Q: The target is a protein adenylyltransferase from Methanobrevibacter, or possibly one domain of it: MNRKEIAIDFANSLNHPEIEKIILFGSVARGDDTEDSDIDVIIFVANERDEFKINDDVYTKVMDIVCNNMEYISAKIININHYNKYKHNAFYSNVDKEGVILA

The starting binder is a nanobody: QVQLVESGGGSVQAGGSLRLSCAASGSIDSDMVYGWYRQAPGKQRELVAAILPGGSTKYADFVKGRFTISRDNAKNTVYLQMNSLKPEDTAVYYCKAVDLLRVRSGGRYSYWGQGTQVTVSS

Modelled complex:
Amino acid sequence: MNRKEIAIDFANSLNHPEIEKIILFGSVARGDDTEDSDIDVIIFVANERDEFKINDDVYTKVMDIVCNNMEYISAKIININHYNKYKHNAFYSNVDKEGVILA
Amino acid sequence: QVQLVESGGGSVQAGGSLRLSCAASGSIDSDMVYGWYRQAPGKQRELVAAILPGGSTKYADFVKGRFTISRDNAKNTVYLQMNSLKPEDTAVYYCKAVDLLRVRSGGRYSYWGQGTQVTVSS
């Protein structure tokens, strides 16, 4: 299973109403990943408080993927309002340019 | 830090067998996942087999029961027994280790060996 497929399956396994969207970014999204690359994912939630509601499930699924596929999803959980407020910063600008919507 | 050294590669006729070894040294702990990958020329590196700290194993579909991964924790060594080899198994085989304790902490958690060549002639 390739890294994009792993990311898609990870995103589809997260059945939480608090999630607004999930984006694959970084070298895997660009297609220039190497053997040492992580799978970079952002999980956008509606409110800052919602991170705790999904954090344990996200971690459990990240660890399942390490155990089953020997791949590490570097997942970031971000408030969608923070993204909208600061979306012109260098990090979010790169995510916008190269990101692939997974869910 | 962890170092991985593969050995046991070589040339064999189709239908033959090889046993690869991966010796791990350095800061080894009990929560290591080990795996074998392979990379043919012009192709991406692909997972062949993995073995969890508790001994559970995972195999790629193309293995179809032909390969067996095992580990000897006393020697910090991981093996890949490859039977019924086919020309399409020709590749460089790499050992990978993932430290489950470090994967959460943000430090270096994965390590690769330098690879060992396997060549299967028809």

Where do they meet?

A: The site combines the target's helical residues Met63, Val66, Cys67, Asn68 and Asn69 with its loop residues Met70, Glu71 and Tyr72 and an acidic stretch of Glu35, Asp36 and Asp38. The nanobody uses all three CDR loops and part of its framework. Numbering runs sequentially along each chain, without an antibody scheme. Every structure here, and every gain, loss or tie, is computed rather than measured.

Q: The first candidate changes the binder's Leu52 to Asp, Lys58 to Asn, Val98 to Leu and Gly107 to Phe. What happens?

A: Predicted affinity rises. In CDR3, Leu98 rests against target Met70, whereas valine met Val66. In CDR2, Asn58 lies against target Asn68 and hydrogen-bonds to its backbone, replacing lysine's bond to that residue. Asp52 keeps the contact with target Cys67, which binder Val33 now also reaches. Position 107 has no steady contact either way. No single mutation can take the credit, and all four carry forward into the current lead.

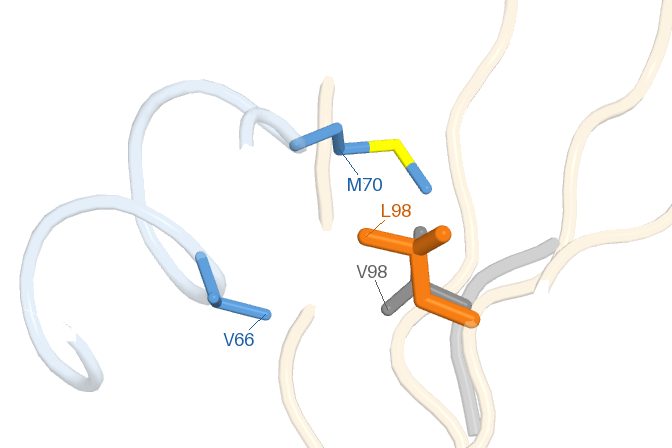
Val98 to Leu near target Val66 and Met70, with the old side chain gray, the new one orange and target residues blue. Here and below, any dashes link polar atoms that lie close in one sampled model; a bond that most other predictions lack is treated as absent in the text.

Q: What about Tyr34 to Ile, Lys96 to Thr, Leu100 to Val and Val103 to Met?

A: Predicted binding is far weaker, and no reliable pose emerges. In the current lead, Lys96 lies along target Met70 and bonds to its backbone, Leu100 covers target Val66 and Cys67, and Val103 meets target Met63 and Tyr72; Tyr34 is marginal. Threonine is probably too short to replace lysine's bond, though any of the four could contribute.

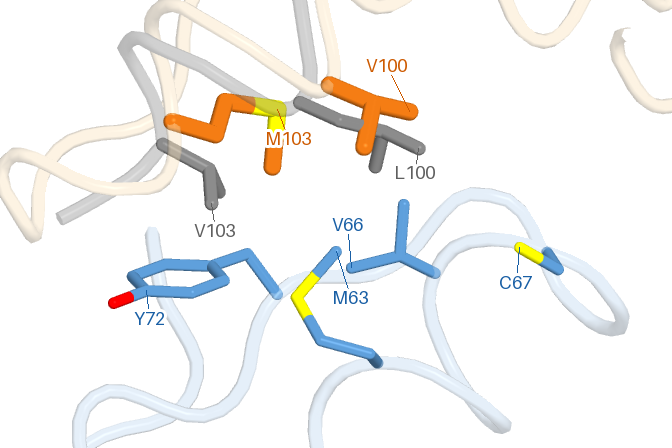
Val103 to Met and Leu100 to Val, with target Met63, Val66, Cys67 and Tyr72.

Q: And Val33 to Asp with Arg104 to Lys?

A: This candidate ranks far lower and cannot be placed confidently on the target. Val33, in CDR1, normally sits against target Cys67 and Met70, and Arg104 against target Tyr59 and Tyr72. Burying a carboxylate beside nonpolar, sulfur-bearing side chains is a plausible cost.

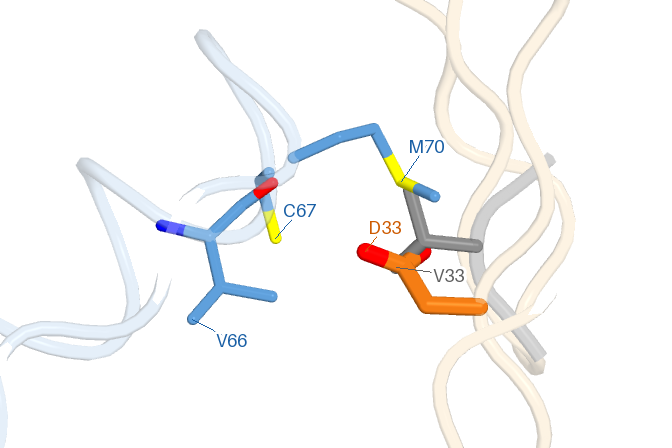
Val33 to Asp, with target Val66, Cys67 and Met70.

Q: How does Arg104 to Gly do alone?

A: Predicted affinity increases, making this the current lead. Arginine leaned on target Tyr59 and Tyr72, while glycine only grazes the latter, so the contacts don't explain the gain. Glycine may let CDR3 adopt a more comfortable shape.

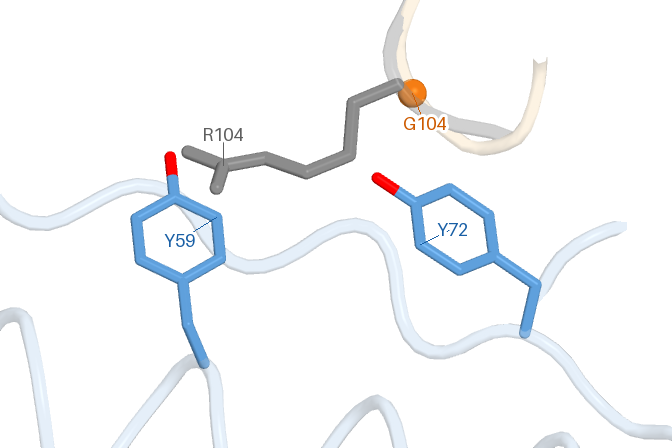
Arg104 to Gly, with target Tyr59 and Tyr72.

Q: What comes of Val33 to Leu, Leu100 to Tyr, Val103 to Ile and Tyr109 to Thr?

A: Predicted affinity falls. Leu33 trades target Met70 for Val66, Tyr100 trades target Val66 for Met63, and Ile103 adds target Val66. Thr109 loses both tyrosine's hydrogen bond to target Asp38 and its contact with Tyr72, while binder Asp52 leaves target Cys67. The added bulk apparently fails to repay those losses.

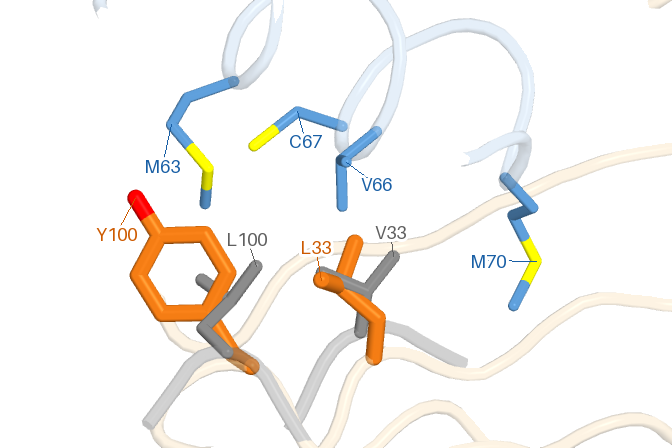
Val33 to Leu and Leu100 to Tyr, with target Met63, Val66, Cys67 and Met70.

Q: And Gly35 to Ala with Ala97 to Ser?

A: The pair ranks lower. Both positions originally just brush target Met70. Ser97 still does, while Ala35 now presses against it. Binder Leu47 and Ala50 lose their contacts with that methionine, and Trp112 stops resting on target Glu35. The extra methyl group may crowd the methionine's pocket.

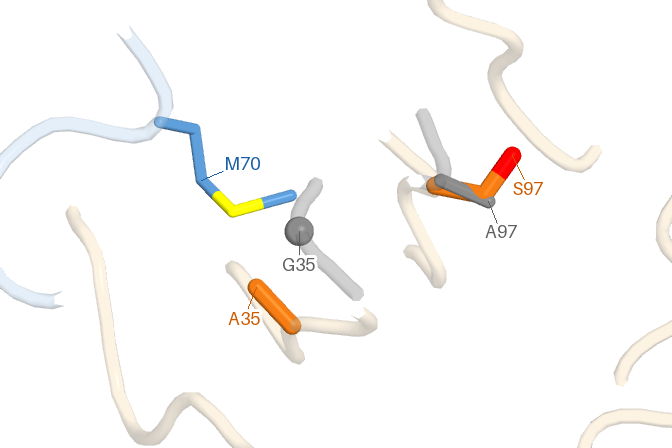
Gly35 to Ala and Ala97 to Ser, with target Met70.

Q: What about Tyr34 to Leu, Leu98 to Asn, Gly104 to Lys and Tyr109 to Phe?

A: Predicted affinity decreases sharply. Polar Asn98 only skims target Met70, where leucine fitted closely. Phe109 keeps target Tyr72 but lacks the hydroxyl that bonded to Asp38. Position 34 stays peripheral. Lys104 reaches target Tyr59 and binder Leu100 gains target Met63, seemingly too little to compensate.

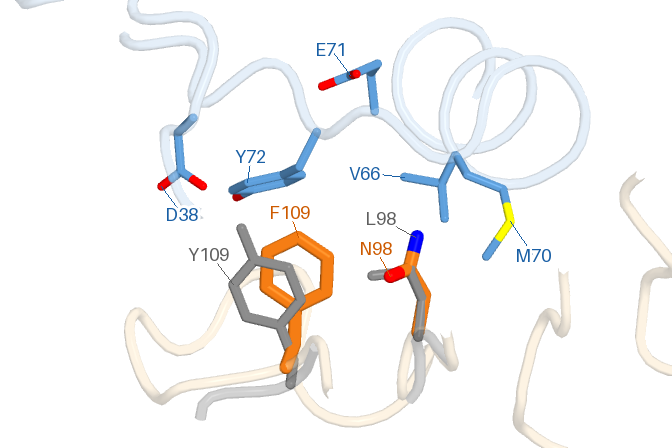
Leu98 to Asn and Tyr109 to Phe, with target Asp38, Val66, Met70, Glu71 and Tyr72.

Q: How does Val33 to Phe fare with Lys96 to Ala?

A: It ranks far lower, with no dependable pose. Both original residues touch target Met70. Alanine cannot make lysine's side-chain hydrogen bond, and phenylalanine may be too large for valine's space, but the two effects can't be separated.

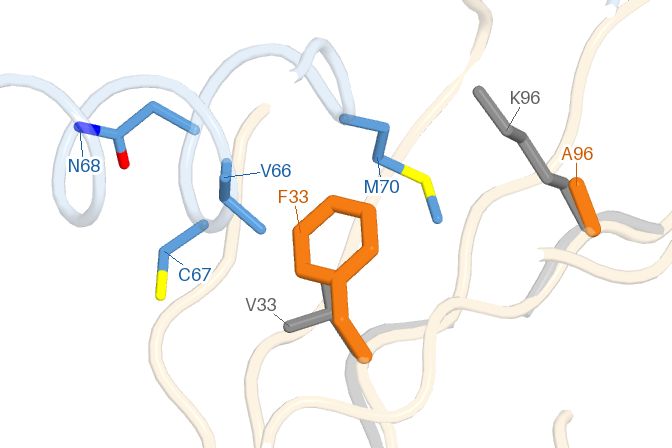
Val33 to Phe and Lys96 to Ala, laid onto the current lead's pose, with target Val66, Cys67, Asn68 and Met70.

Q: Suppose the mutations are Gly35 to Ala, Leu98 to Met, Gly104 to Asn and Tyr109 to Ala?

A: Predicted binding is much weaker, and the new contacts are too uncertain to read. Alanine at 109 removes the side chain that linked target Asp38 and Tyr72, a likely cost. Positions 35 and 98 also alter the surroundings of target Met70, and 104 gives up glycine's flexibility.

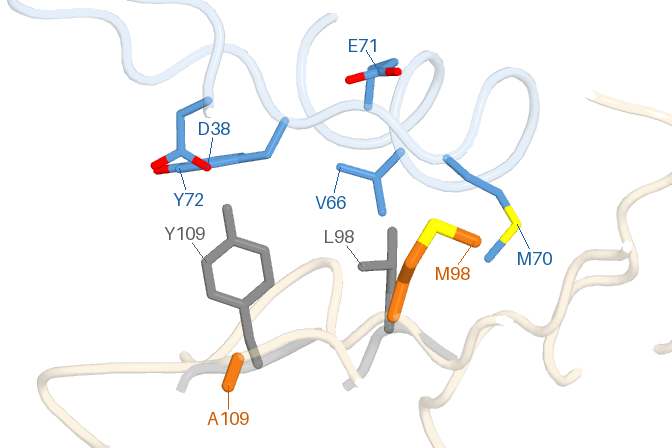
Leu98 to Met and Tyr109 to Ala, laid onto the current lead's pose, with target Asp38, Val66, Met70 and Tyr72.

Q: And Leu98 to Met with Ser105 to Arg?

A: Predicted binding is stronger, and both mutations join the current lead. Met98 touches target Val66 as well as Met70, where valine and leucine each managed only one. Its flexible chain may bridge them better. Position 105 has no steady contact before or after, although a contribution from arginine cannot be excluded.

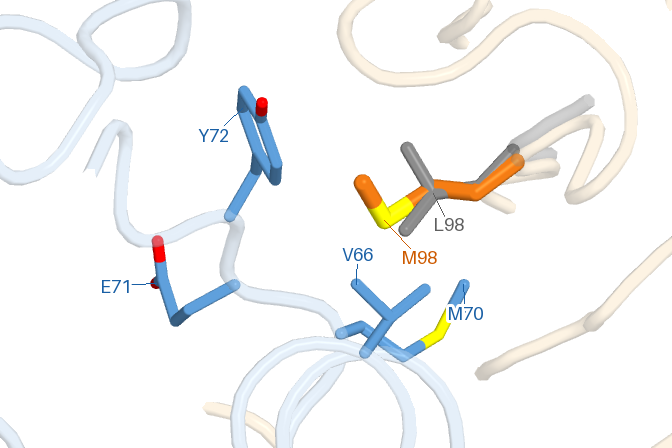
Leu98 to Met, with target Val66, Met70, Glu71 and Tyr72.

Q: What do Asp29 to Ser and Asp99 to Glu do?

A: Predicted affinity falls steeply. Neither position holds a target contact in either form, though binder Val103 loses target Met63. That hardly explains so large a drop; one or both aspartates may help shape the binder's loops.

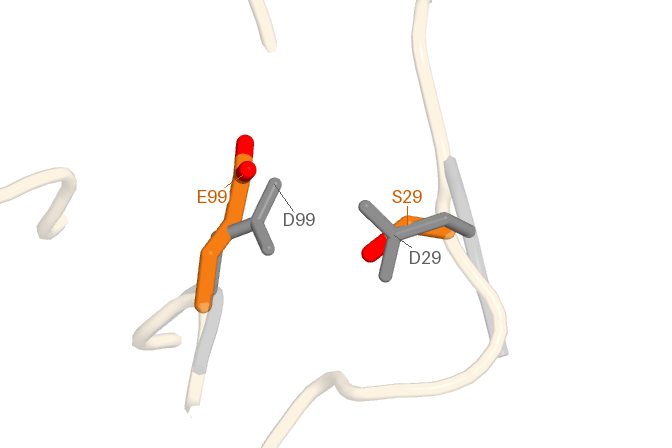
Asp29 to Ser and Asp99 to Glu, with no target residue near enough to draw.

Q: What about Ala50 to Ile with Val103 to Gly?

A: The candidate ranks far lower and sits differently on the target. Ala50 touched target Met70, whereas Ile50 meets target Met63 and Val66. Gly103 gives up valine's hold on target Met63 and Tyr72 and merely grazes target Phe52. Crowding one spot while emptying another may dislodge the original arrangement.

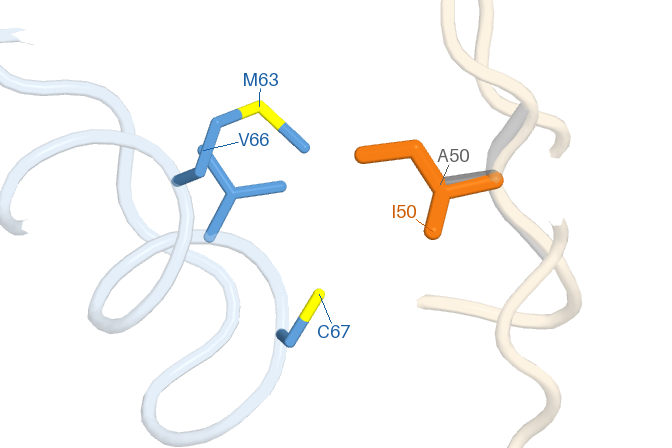
Ala50 to Ile, with the old binder laid onto the new pose beside target Met63, Val66 and Cys67.

Q: And Ala97 to Leu with Met98 to Asn?

A: There is a large decrease in predicted affinity, and the pose is unresolved. Short, polar asparagine seems a poor substitute for methionine across target Val66 and Met70. Leucine also adds bulk where alanine scarcely reached the target.

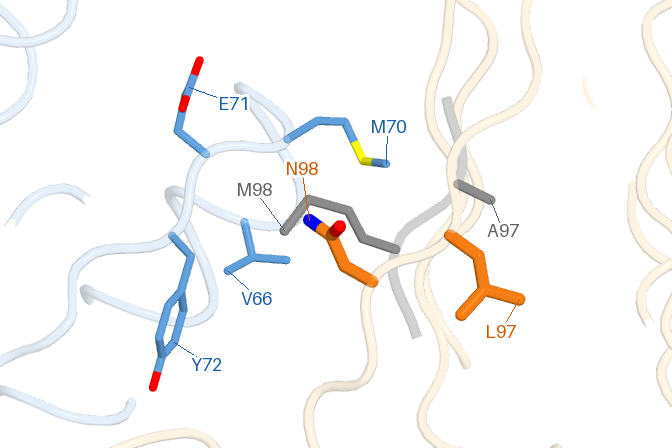
Met98 to Asn and Ala97 to Leu, with target Val66, Met70, Glu71 and Tyr72.

Q: How about Val33 to Tyr with Leu100 to Val?

A: Predicted binding is far weaker. Tyr33 gains target Met63 and Val66 but leaves Met70, and Val100 exchanges target Cys67 for Met63. Binder Asn58 and Tyr109 lose their hydrogen bonds, and Val103 loses target Met63. Binder Arg108 picks up a salt bridge to target Asp38, a backbone bond to Asp36 and contact with Tyr72. These new interactions appear to be worth less than those displaced.

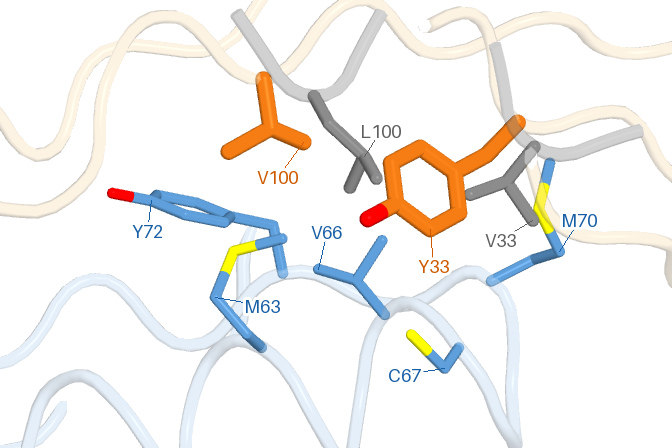
Val33 to Tyr and Leu100 to Val, with target Met63, Val66, Cys67, Met70 and Tyr72.

Q: What does Leu100 to Met do by itself?

A: Predicted affinity is essentially unchanged, so the current lead keeps leucine. Methionine retains target Cys67 and swaps Val66 for Met63, apparently an even trade of nonpolar contacts along the helix.

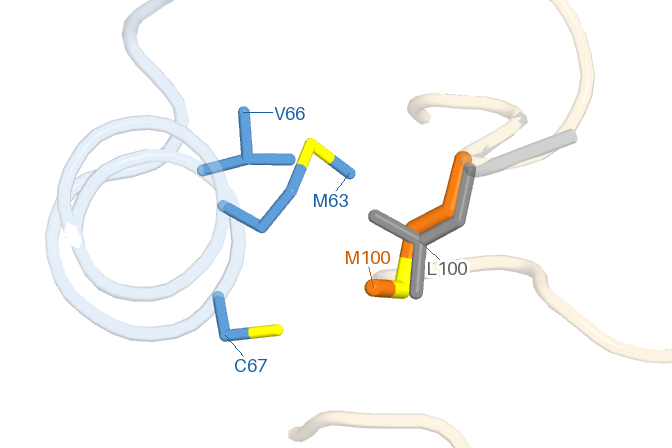
Leu100 to Met, with target Met63, Val66 and Cys67.

Q: And Gly35 to Ile, Ala50 to Pro, Ala97 to Pro and Tyr109 to Phe?

A: This combination ranks far lower and adopts another pose. Pro50 reaches target Val66 and Cys67 in addition to Met70, but Ile35 only brushes target Val66, and Pro97 and Phe109 have no steady contact. The link to target Asp38 and Tyr72 from position 109 is gone, and the prolines may distort the binder's strands.

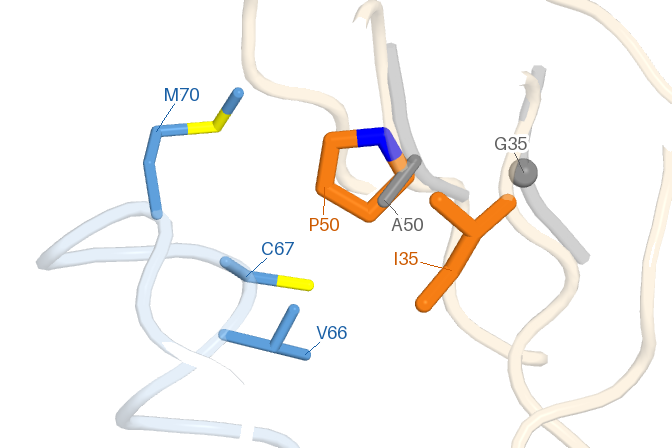
Ala50 to Pro and Gly35 to Ile, with the old binder laid onto the new pose beside target Val66, Cys67 and Met70.

Q: What about Asp52 to Gly, Leu100 to Ser, Gly104 to Gln and Tyr109 to Arg?

A: Predicted affinity decreases greatly. Gly52 loses target Cys67, Ser100 hardly reaches the helix that leucine covered, and Arg109 holds neither target Asp38 nor Tyr72. Gln104 finds target Tyr59, but binder Tyr37 leaves target Met70. Losing so much close contact probably accounts for the drop.

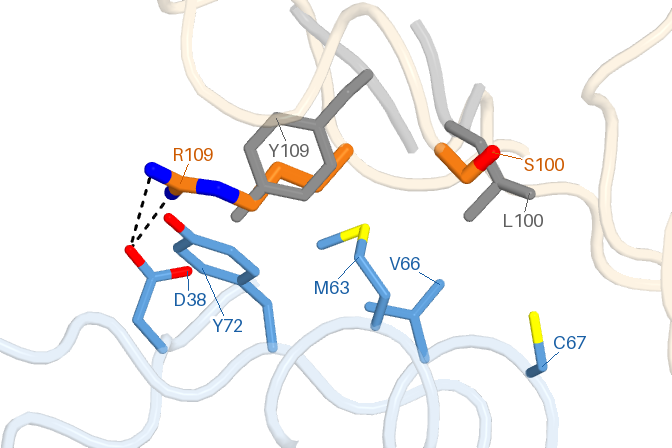
Leu100 to Ser and Tyr109 to Arg, with target Asp38, Met63, Val66, Cys67 and Tyr72.

Q: Which design comes out best overall?

A: The one carrying Leu52 to Asp, Lys58 to Asn, Val98 to Met, Arg104 to Gly, Ser105 to Arg and Gly107 to Phe. It ranks far higher than the start, and its interface is predicted with confidence. Its sequence is: QVQLVESGGGSVQAGGSLRLSCAASGSIDSDMVYGWYRQAPGKQRELVAAIDPGGSTNYADFVKGRFTISRDNAKNTVYLQMNSLKPEDTAVYYCKAMDLLRVGRGFRYSYWGQGTQVTVSS

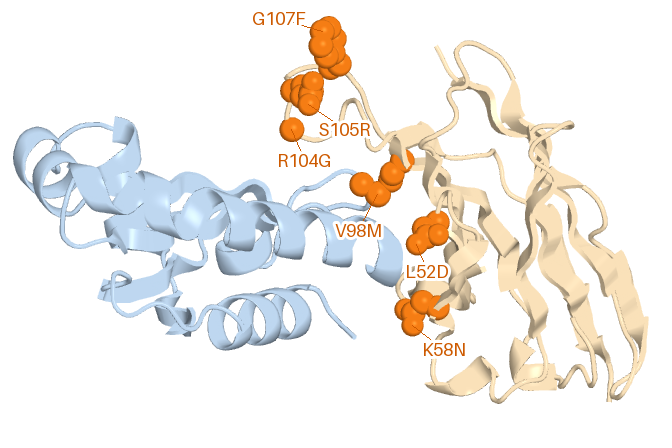
The whole final complex, with the target pale blue, the binder pale orange and side chains that differ from the start as orange spheres.

Q: So what does this target want from a binder?

A: The predictions favor a snug, largely nonpolar pocket around target Met70, built from the binder's Val33, Tyr37, Leu47, Ala50, Lys96 and Met98, with the lysine also bonding to the target backbone. They favor compact side chains at 33 and 50, glycine at 35 and a long, flexible hydrophobic residue at 98. Along the helix, leucine or methionine serves at 100, Val103 covers target Met63 and Tyr72, Asp52 meets target Cys67, and Asn58 bonds to the backbone of target Asn68.

At the acidic loop, they favor tyrosine at 109, whose hydroxyl can bond to target Asp38 while its ring meets Tyr72. Framework Arg45 and Trp112 rest on target Glu35, and the tryptophan bonds to target Asp36. Glycine in place of arginine at 104 is the only gain traced to a single mutation.

The predictions disfavor bulk or charge at 33, crowding at 35, 50 or 97, asparagine at 98, shorter side chains at 96 or 100, and replacing Tyr109. Those cautions come from grouped mutations, so each is an inference. They also favor keeping Asp29 and Asp99, a reminder that residues without target contacts can still matter.